Scientist: The target is a bacterial protein containing a Tox-REase-2 domain, and this sequence may be just one domain of it: MAGTPERQMSGANGRQVWADGFRPADGAIIDAKNVRKQGCSPRTLQGLQEGSFNTNMLLKGDESELTRYQSAIDNPANHAQYLEIDTNDQSTTGYRQYLWASHHVTNNVRYVP

The starting design is a helical minibinder of 86 residues: QSKLEIYKEKLKKDELNDDEIKEFIKLLVEAMKDPKLRERALEAMKEVIRKLIKKMNVDALNFISSAFIESGQYKLMRKAFKEANN

Predicted starting complex, target first:
Amino acid sequence: MAGTPERQMSGANGRQVWADGFRPADGAIIDAKNVRKQGCSPRTLQGLQEGSFNTNMLLKGDESELTRYQSAIDNPANHAQYLEIDTNDQSTTGYRQYLWASHHVTNNVRYVP
Amino acid sequence: QSKLEIYKEKLKKDELNDDEIKEFIKLLVEAMKDPKLRERALEAMKEVIRKLIKKMNVDALNFISSAFIESGQYKLMRKAFKEANN
Repeated sequence: MAGTPERQMSGANGRQVWADGFRPADGAIIDAKNVRKQGCSPRTLQGLQEGSFNTNMLLKGDESELTRYQSAIDNPANHAQYLEIDTNDQSTTGYRQYLWASHHVTNNVRYVP
Repeated sequence: QSKLEIYKEKLKKDELNDDEIKEFIKLLVEAMKDPKLRERALEAMKEVIRKLIKKMNVDALNFISSAFIESGQYKLMRKAFKEANN
């Protein structure tokens, strides 16, 4: 998030989220999901499809996070339009794309090597 | 019969391939620029989103977001994703 400071955002439901950045030009809340070792995360589309134990253990926390982001988008005071998820781990992009879309969060997932 | 109506009927029958789904998405986003077509295009887009979620077609779901962002229609993108819950 070069040039974009961390930002605490209030949701329409009164909950808070710390965003890695915010891009005013298009209203993108920016969330960086970088890992040290790519390809090792249980956050995979296959894990969702198979009901993998390791994948399922992460769902509750991830679902709480996406709810807070959507609440921040729904709060007109933030002037936010969508969540951009930037990740260096291509094996997780399907998980992020599905999970956010299936909870109706306005989102775009980008692979940033 | 317009290409949009052809694709809408193919969507109902689950007969769209990946290239056709992406072309349909582009046409819907373009149609939303026209106030006369906007409401119908938005309703069709919501149905596309619902079906893509059910099929877990993540590439096409992300293509929808990218198409809206490229066209600068951020508020309609938010409305489509939020209201696809119905």

Where does it sit?

Colleague: Against the target's helical residues Leu45, Gln49, Gly94, Gln97, Tyr98, Ala101 and Ser102, extending past the His104 loop to strand residues Tyr82 and Asn107 to Val109. All structures and binding effects here are predicted, not measured. Each variant is compared with the incumbent, the best design so far.

Scientist: Does Val58Ile/Ile69Phe in the binder favour binding or disfavour it?

Colleague: It is predicted to disfavour it strongly. In the binder's fourth helix, Val58 rests against the target's Leu45, Gly94, Gln97 and Tyr98, and Ile69 against its Tyr82 and Asn108. Both edits add bulk, so crowding is possible, but the variant has no reliable pose to inspect.

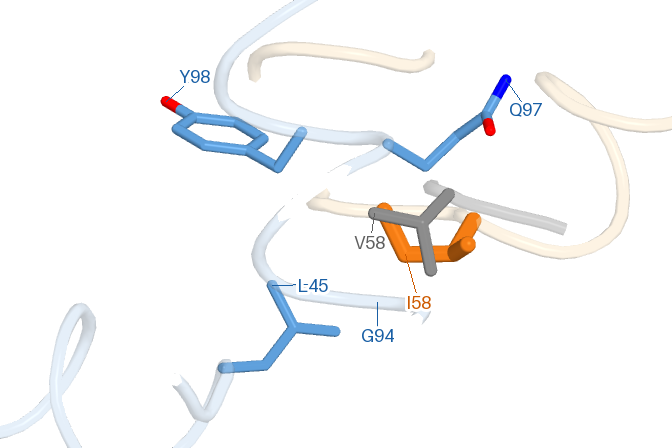
Val58Ile near the target's Leu45, Gly94, Gln97 and Tyr98, with the old side chain gray, the new one orange and target residues blue. Only one of the repeated predictions is pictured each time, with dashes for its possible hydrogen bonds; some don't hold up in repeat predictions, and the text doesn't count them.

Scientist: How would binding shift with Ile69Asp/Lys82Asn?

Colleague: It would likely weaken greatly. Aspartate puts charge where Ile69 offers a nonpolar surface, and asparagine cannot keep the salt bridge from Lys82, in the fifth helix, to the target's Asp74. Either could matter, and the new pose is too uncertain to tell.

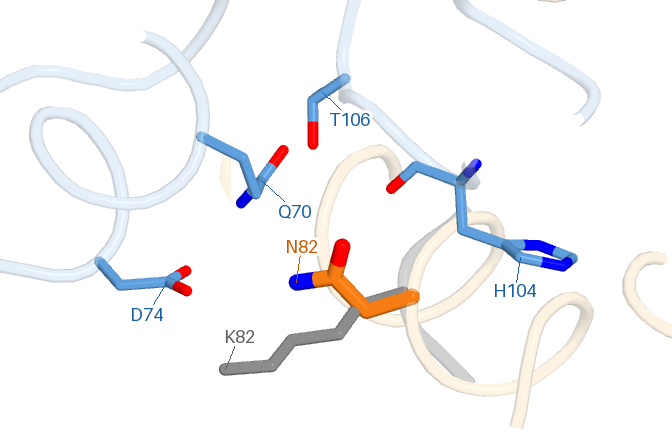
Lys82Asn, laid onto the incumbent's pose, near the target's Asp74 and His104.

Scientist: Does Ile53Leu give the target a stronger partner?

Colleague: Yes, a stronger one is predicted, and it becomes the incumbent. Ile53, in the third helix, touches the target's Ala101 and Ser102; leucine also reaches Tyr98, perhaps because it branches farther from the backbone. Elsewhere some packing is lost, but the binder's Asn85 gains a hydrogen bond to the target's Ala101 backbone, and its Arg78 and Lys82 meet the target's Gln70 and His104, respectively.

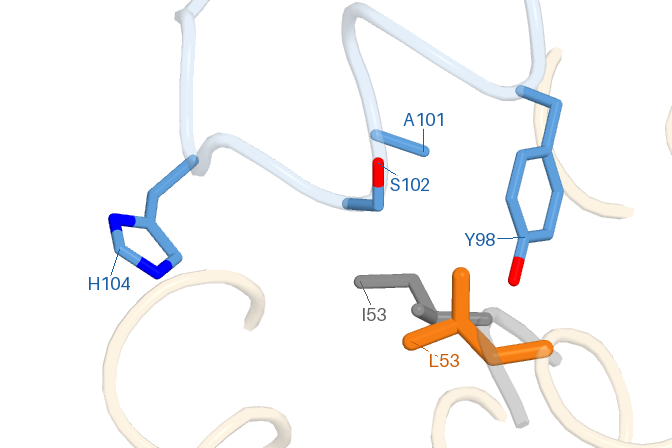
Ile53Leu beside the target's Tyr98, Ala101 and Ser102.

Scientist: Is Ala60Leu favourable for binding?

Colleague: It seems about neutral in the predictions, so the incumbent stays. Neither side chain at this fourth-helix position keeps steady contact with the target, so the extra hydrophobic surface presumably goes unused.

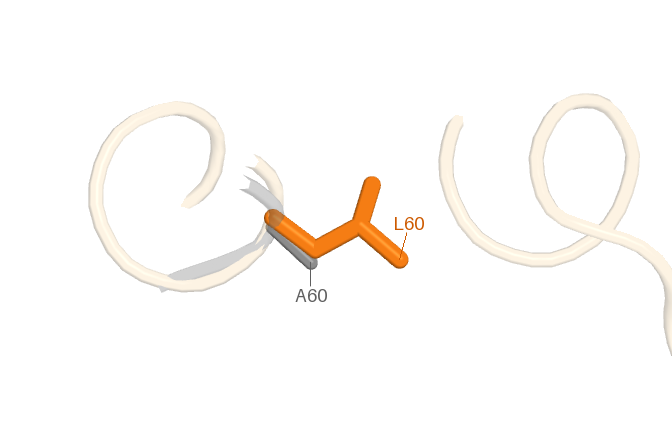
Ala60Leu, with no target residue close enough to draw.

Scientist: What would Asn62Glu/Ile69Lys do to binding?

Colleague: It would likely weaken it. Like Asn62, glutamate touches the target's Gln97 and hydrogen-bonds to Asn108 and the Val109 backbone. Lysine still meets the target's Tyr82 and swaps packing on Asn108 for a hydrogen bond. However, the binder's Ser65 and Ser66 lose their bonds to Asn108, so the pair may disturb an existing polar network.

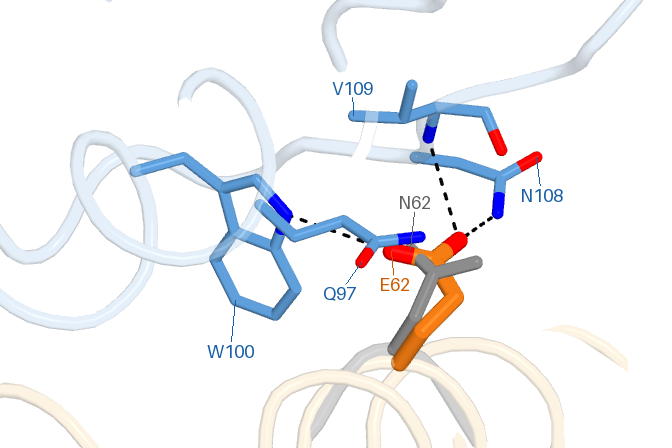
Asn62Glu near the target's Gln97, Asn108 and Val109.

Scientist: Would Ser65Asp make a stronger partner?

Colleague: No, a much weaker one is predicted. Ser65, in the fourth helix, hydrogen-bonds to the target's Asn107 backbone and to Asn108. Aspartate merely touches Asn107, and the binder's Asn62 and Ser66 also lose their bonds to Asn108. A small hydroxyl that can donate a hydrogen bond apparently suits this strand better than a carboxylate, which normally only accepts.

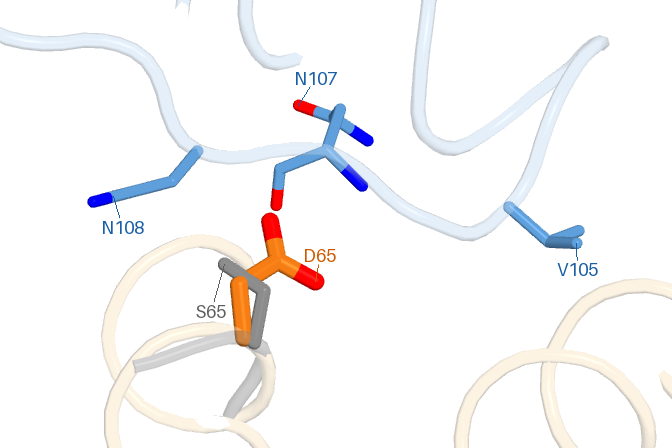
Ser65Asp beside the target's Asn107 and Asn108.

Scientist: Does Ile69Ala/Arg78Ile help binding or hinder it?

Colleague: It is expected to hinder it severely, and no dependable pose emerges. Alanine removes most of Ile69's packing surface. Arg78, in the fifth helix, touches the target's Gln70, forms a salt bridge with Asp74 and hydrogen-bonds to the His104 backbone. Isoleucine's side chain can make neither polar interaction, though the edits' effects cannot be separated.

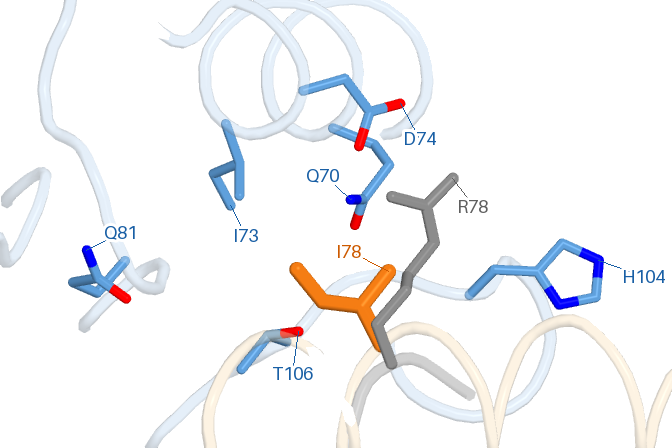
Arg78Ile near the target's Gln70, Asp74 and His104.

Scientist: How would binding respond to Met56Gly?

Colleague: It would probably weaken. Met56, in the loop before the fourth helix, lies against the target's Leu45, Gln49 and Tyr98. Glycine only grazes Leu45 and Gln49. Removing the side chain likely uncovers this partly hydrophobic patch and may loosen the loop.

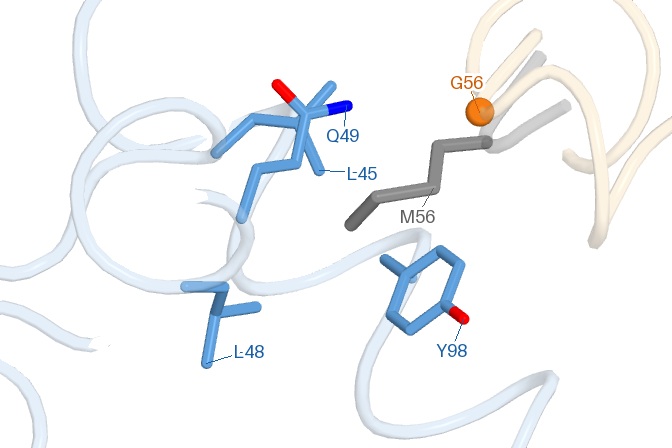
Met56Gly near the target's Leu45, Gln49 and Tyr98.

Scientist: Does the target get a stronger partner with Tyr74Glu/Phe81Leu?

Colleague: No, a far weaker one, as modelled. Both positions are in the fifth helix. Glutamate keeps Tyr74's contacts with the target's Gln81 and Tyr82, while leucine keeps Phe81's with Ala101 and His104 and adds Trp100. The binder's Ser65 loses its bond to the target's Asn108. The contacts hardly explain so large a drop, though losing both aromatic rings might.

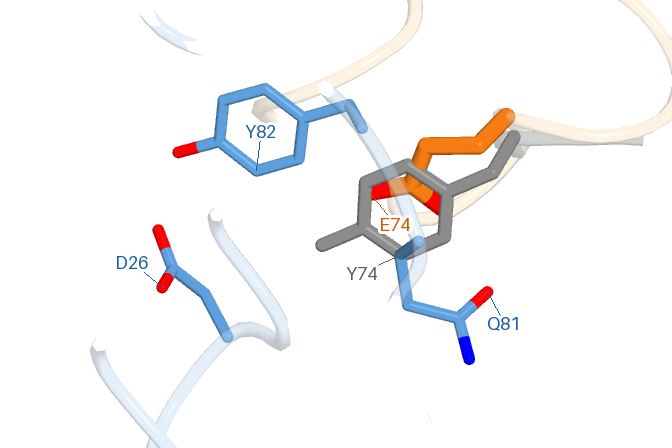
Tyr74Glu near the target's Asp26, Gln81 and Tyr82.

Scientist: Does Leu53Met/Phe81His favour binding?

Colleague: It is predicted to disfavour it. Methionine meets the same target residues as leucine. Histidine still touches the target's Ala101 but trades packing on His104 for a backbone hydrogen bond. The binder's Ser65 loses its bond to Asn108, and its Asn85 leaves Ser102. A more flexible chain or a more polar ring could be responsible.

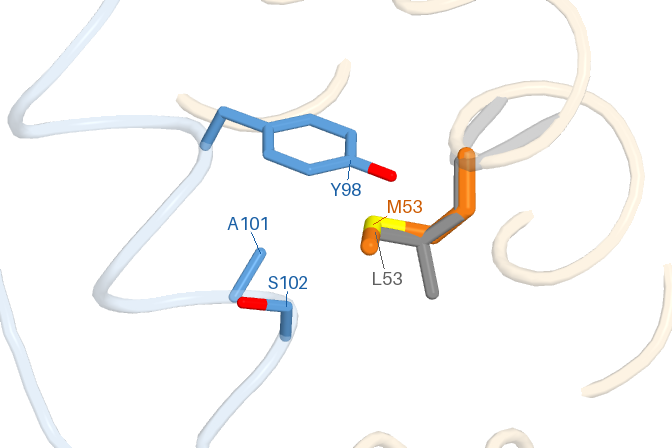
Leu53Met beside the target's Tyr98, Ala101 and Ser102.

Scientist: Which way would binding move with Lys10Glu/Met56Tyr?

Colleague: It would probably strengthen, and this variant becomes the incumbent. Tyrosine covers the target's Leu45, Gln49 and Tyr98, as methionine does, and the binder's Leu53 gains a backbone hydrogen bond to Tyr98. A broad, rigid ring plausibly fits this patch well. Position 10, in the first helix, has no lasting target contact either way, but its charge reversal could still contribute.

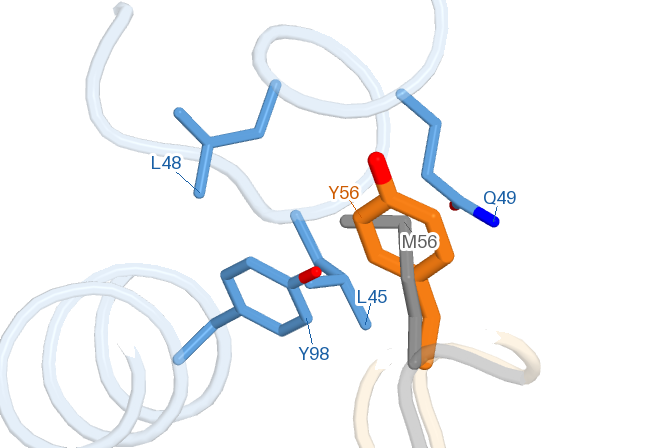
Met56Tyr near the target's Leu45, Gln49 and Tyr98.

Scientist: Is the binder a stronger partner with Tyr56Gly/Tyr74Phe?

Colleague: No, it is predicted to be much weaker. Glycine scarcely brushes the patch that Tyr56 covers, and Leu53's bond to the target's Tyr98 disappears. Phenylalanine retains contact with the target's Gln81 and Tyr82. The loss agrees with the earlier glycine variant, although the missing hydroxyl at binder position 74 may add to it.

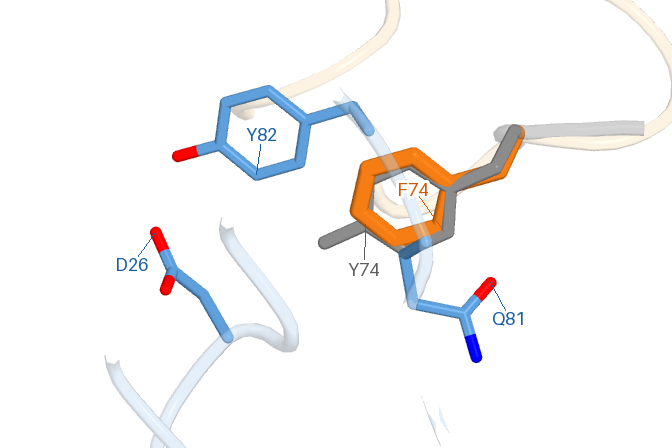
Tyr74Phe near the target's Asp26, Gln81 and Tyr82.

Scientist: Does Val58Arg/Tyr74Phe work for binding or against it?

Colleague: Strongly against it, in the predictions. Of valine's target partners, arginine keeps only Gly94, and Leu53 again loses its bond to the target's Tyr98. Phenylalanine holds the same contacts as Tyr74. A long, charged side chain probably fits poorly in valine's place, but neither edit appears alone.

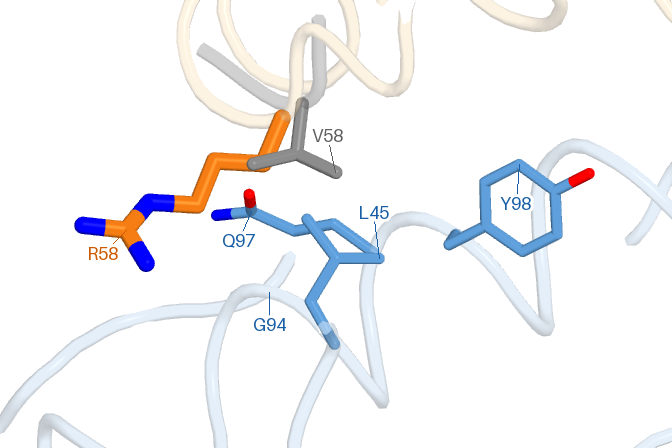
Val58Arg near the target's Leu45, Gly94, Gln97 and Tyr98.

Scientist: How would binding change with Leu53His/Phe81Pro?

Colleague: It would likely weaken sharply, and the pose cannot be trusted. Both original residues rest on the target's Ala101. Histidine brings polarity to leucine's nonpolar contact, while proline removes a ring and may distort the fifth helix. These are inferences from chemistry alone.

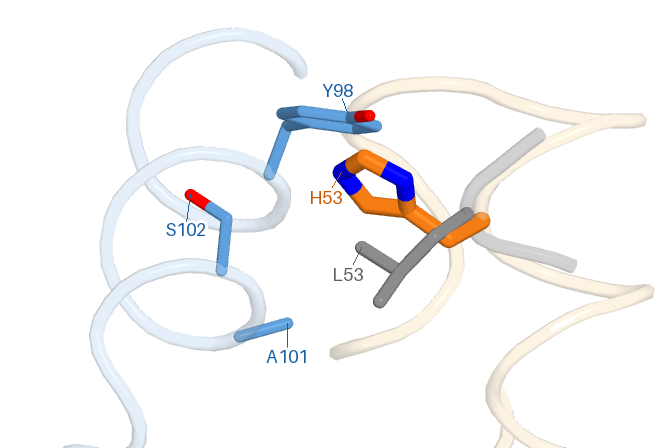
Leu53His, laid onto the incumbent's pose, near the target's Tyr98, Ala101 and Ser102.

Scientist: Would Val58Ile/Tyr74Val give a stronger partner than the incumbent?

Colleague: No, a far weaker one is expected. Both new residues keep their predecessors' target partners, but the fourth helix lets go elsewhere: Leu61 leaves the target's Ala101, and Asn62 and Ser66 lose bonds to its Val109 backbone and Asn108, respectively. Isoleucine might lever that helix away, which would fit its earlier appearance, but losing the Tyr74 ring could also matter.

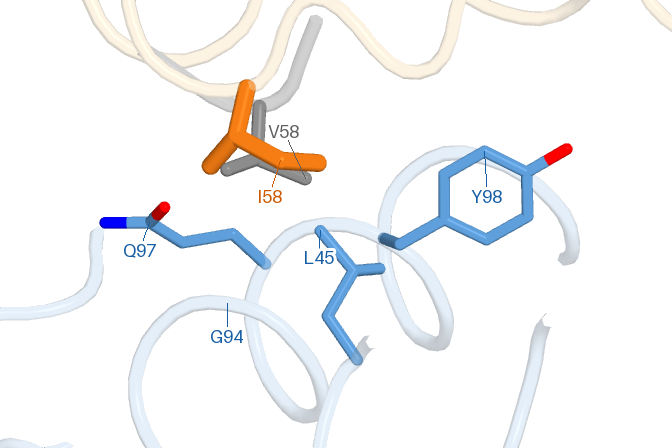
Val58Ile beside the target's Leu45, Gly94, Gln97 and Tyr98.

Scientist: Does Phe81Tyr favour binding or disfavour it?

Colleague: It is predicted to disfavour it. Tyrosine keeps the contacts with the target's Ala101 and His104 and adds Trp100, while the binder's Ser66 loses its bond to Asn108. The added hydroxyl shows no hydrogen bond to the target and may nudge the binder out of position.

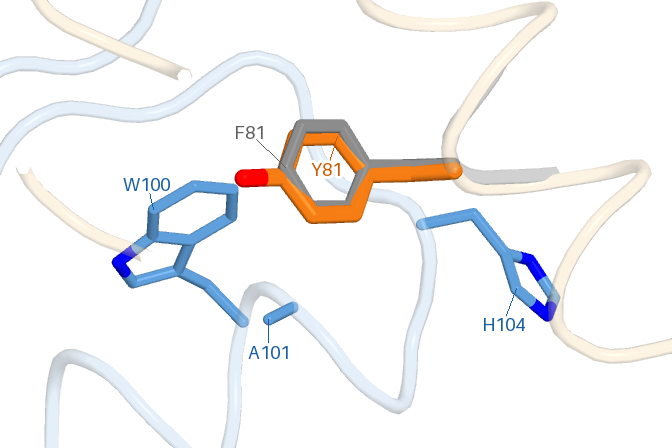
Phe81Tyr near the target's Trp100, Ala101 and His104.

Scientist: Which design is best overall?

Colleague: The one carrying Lys10Glu/Ile53Leu/Met56Tyr. It has a confidently modelled interface and is predicted to bind far better than the start: QSKLEIYKEELKKDELNDDEIKEFIKLLVEAMKDPKLRERALEAMKEVIRKLLKKYNVDALNFISSAFIESGQYKLMRKAFKEANN

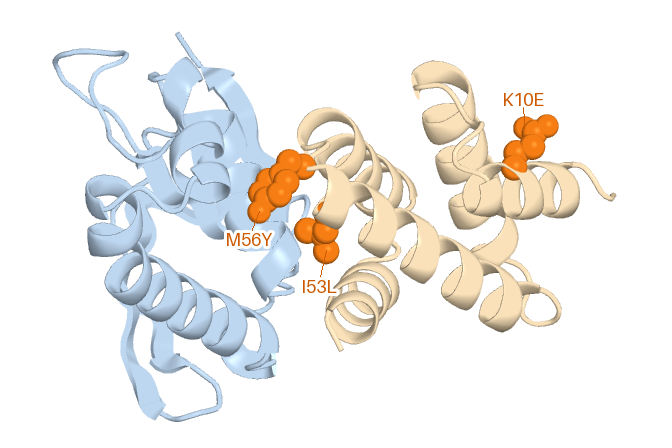
The final complex, with the target pale blue, the binder pale orange and side chains that differ from the start as orange spheres.

Scientist: So what does this target want from a binder?

Colleague: The predictions favour close-fitting, largely nonpolar cover around its Leu45, Tyr98 and Ala101: leucine at binder position 53, a substantial side chain such as tyrosine at 56, compact valine at 58 and phenylalanine at 81. Along the target's strand from Asn107 to Val109, they favour neutral hydrogen-bonding residues, the binder's Asn62, Ser65 and Ser66. They also support keeping the binder's Ile69 and Tyr74 against the target's Tyr82, and its Arg78 opposite the target's Asp74, though these are changed only in pairs.

The clearest things to avoid in the binder are glycine at 56, aspartate at 65 and tyrosine at 81. Paired edits also caution against extra bulk at 58, charge at 69, histidine at 53 and proline at 81. An added contact is not enough when hydrogen bonds to the target's strand are lost elsewhere.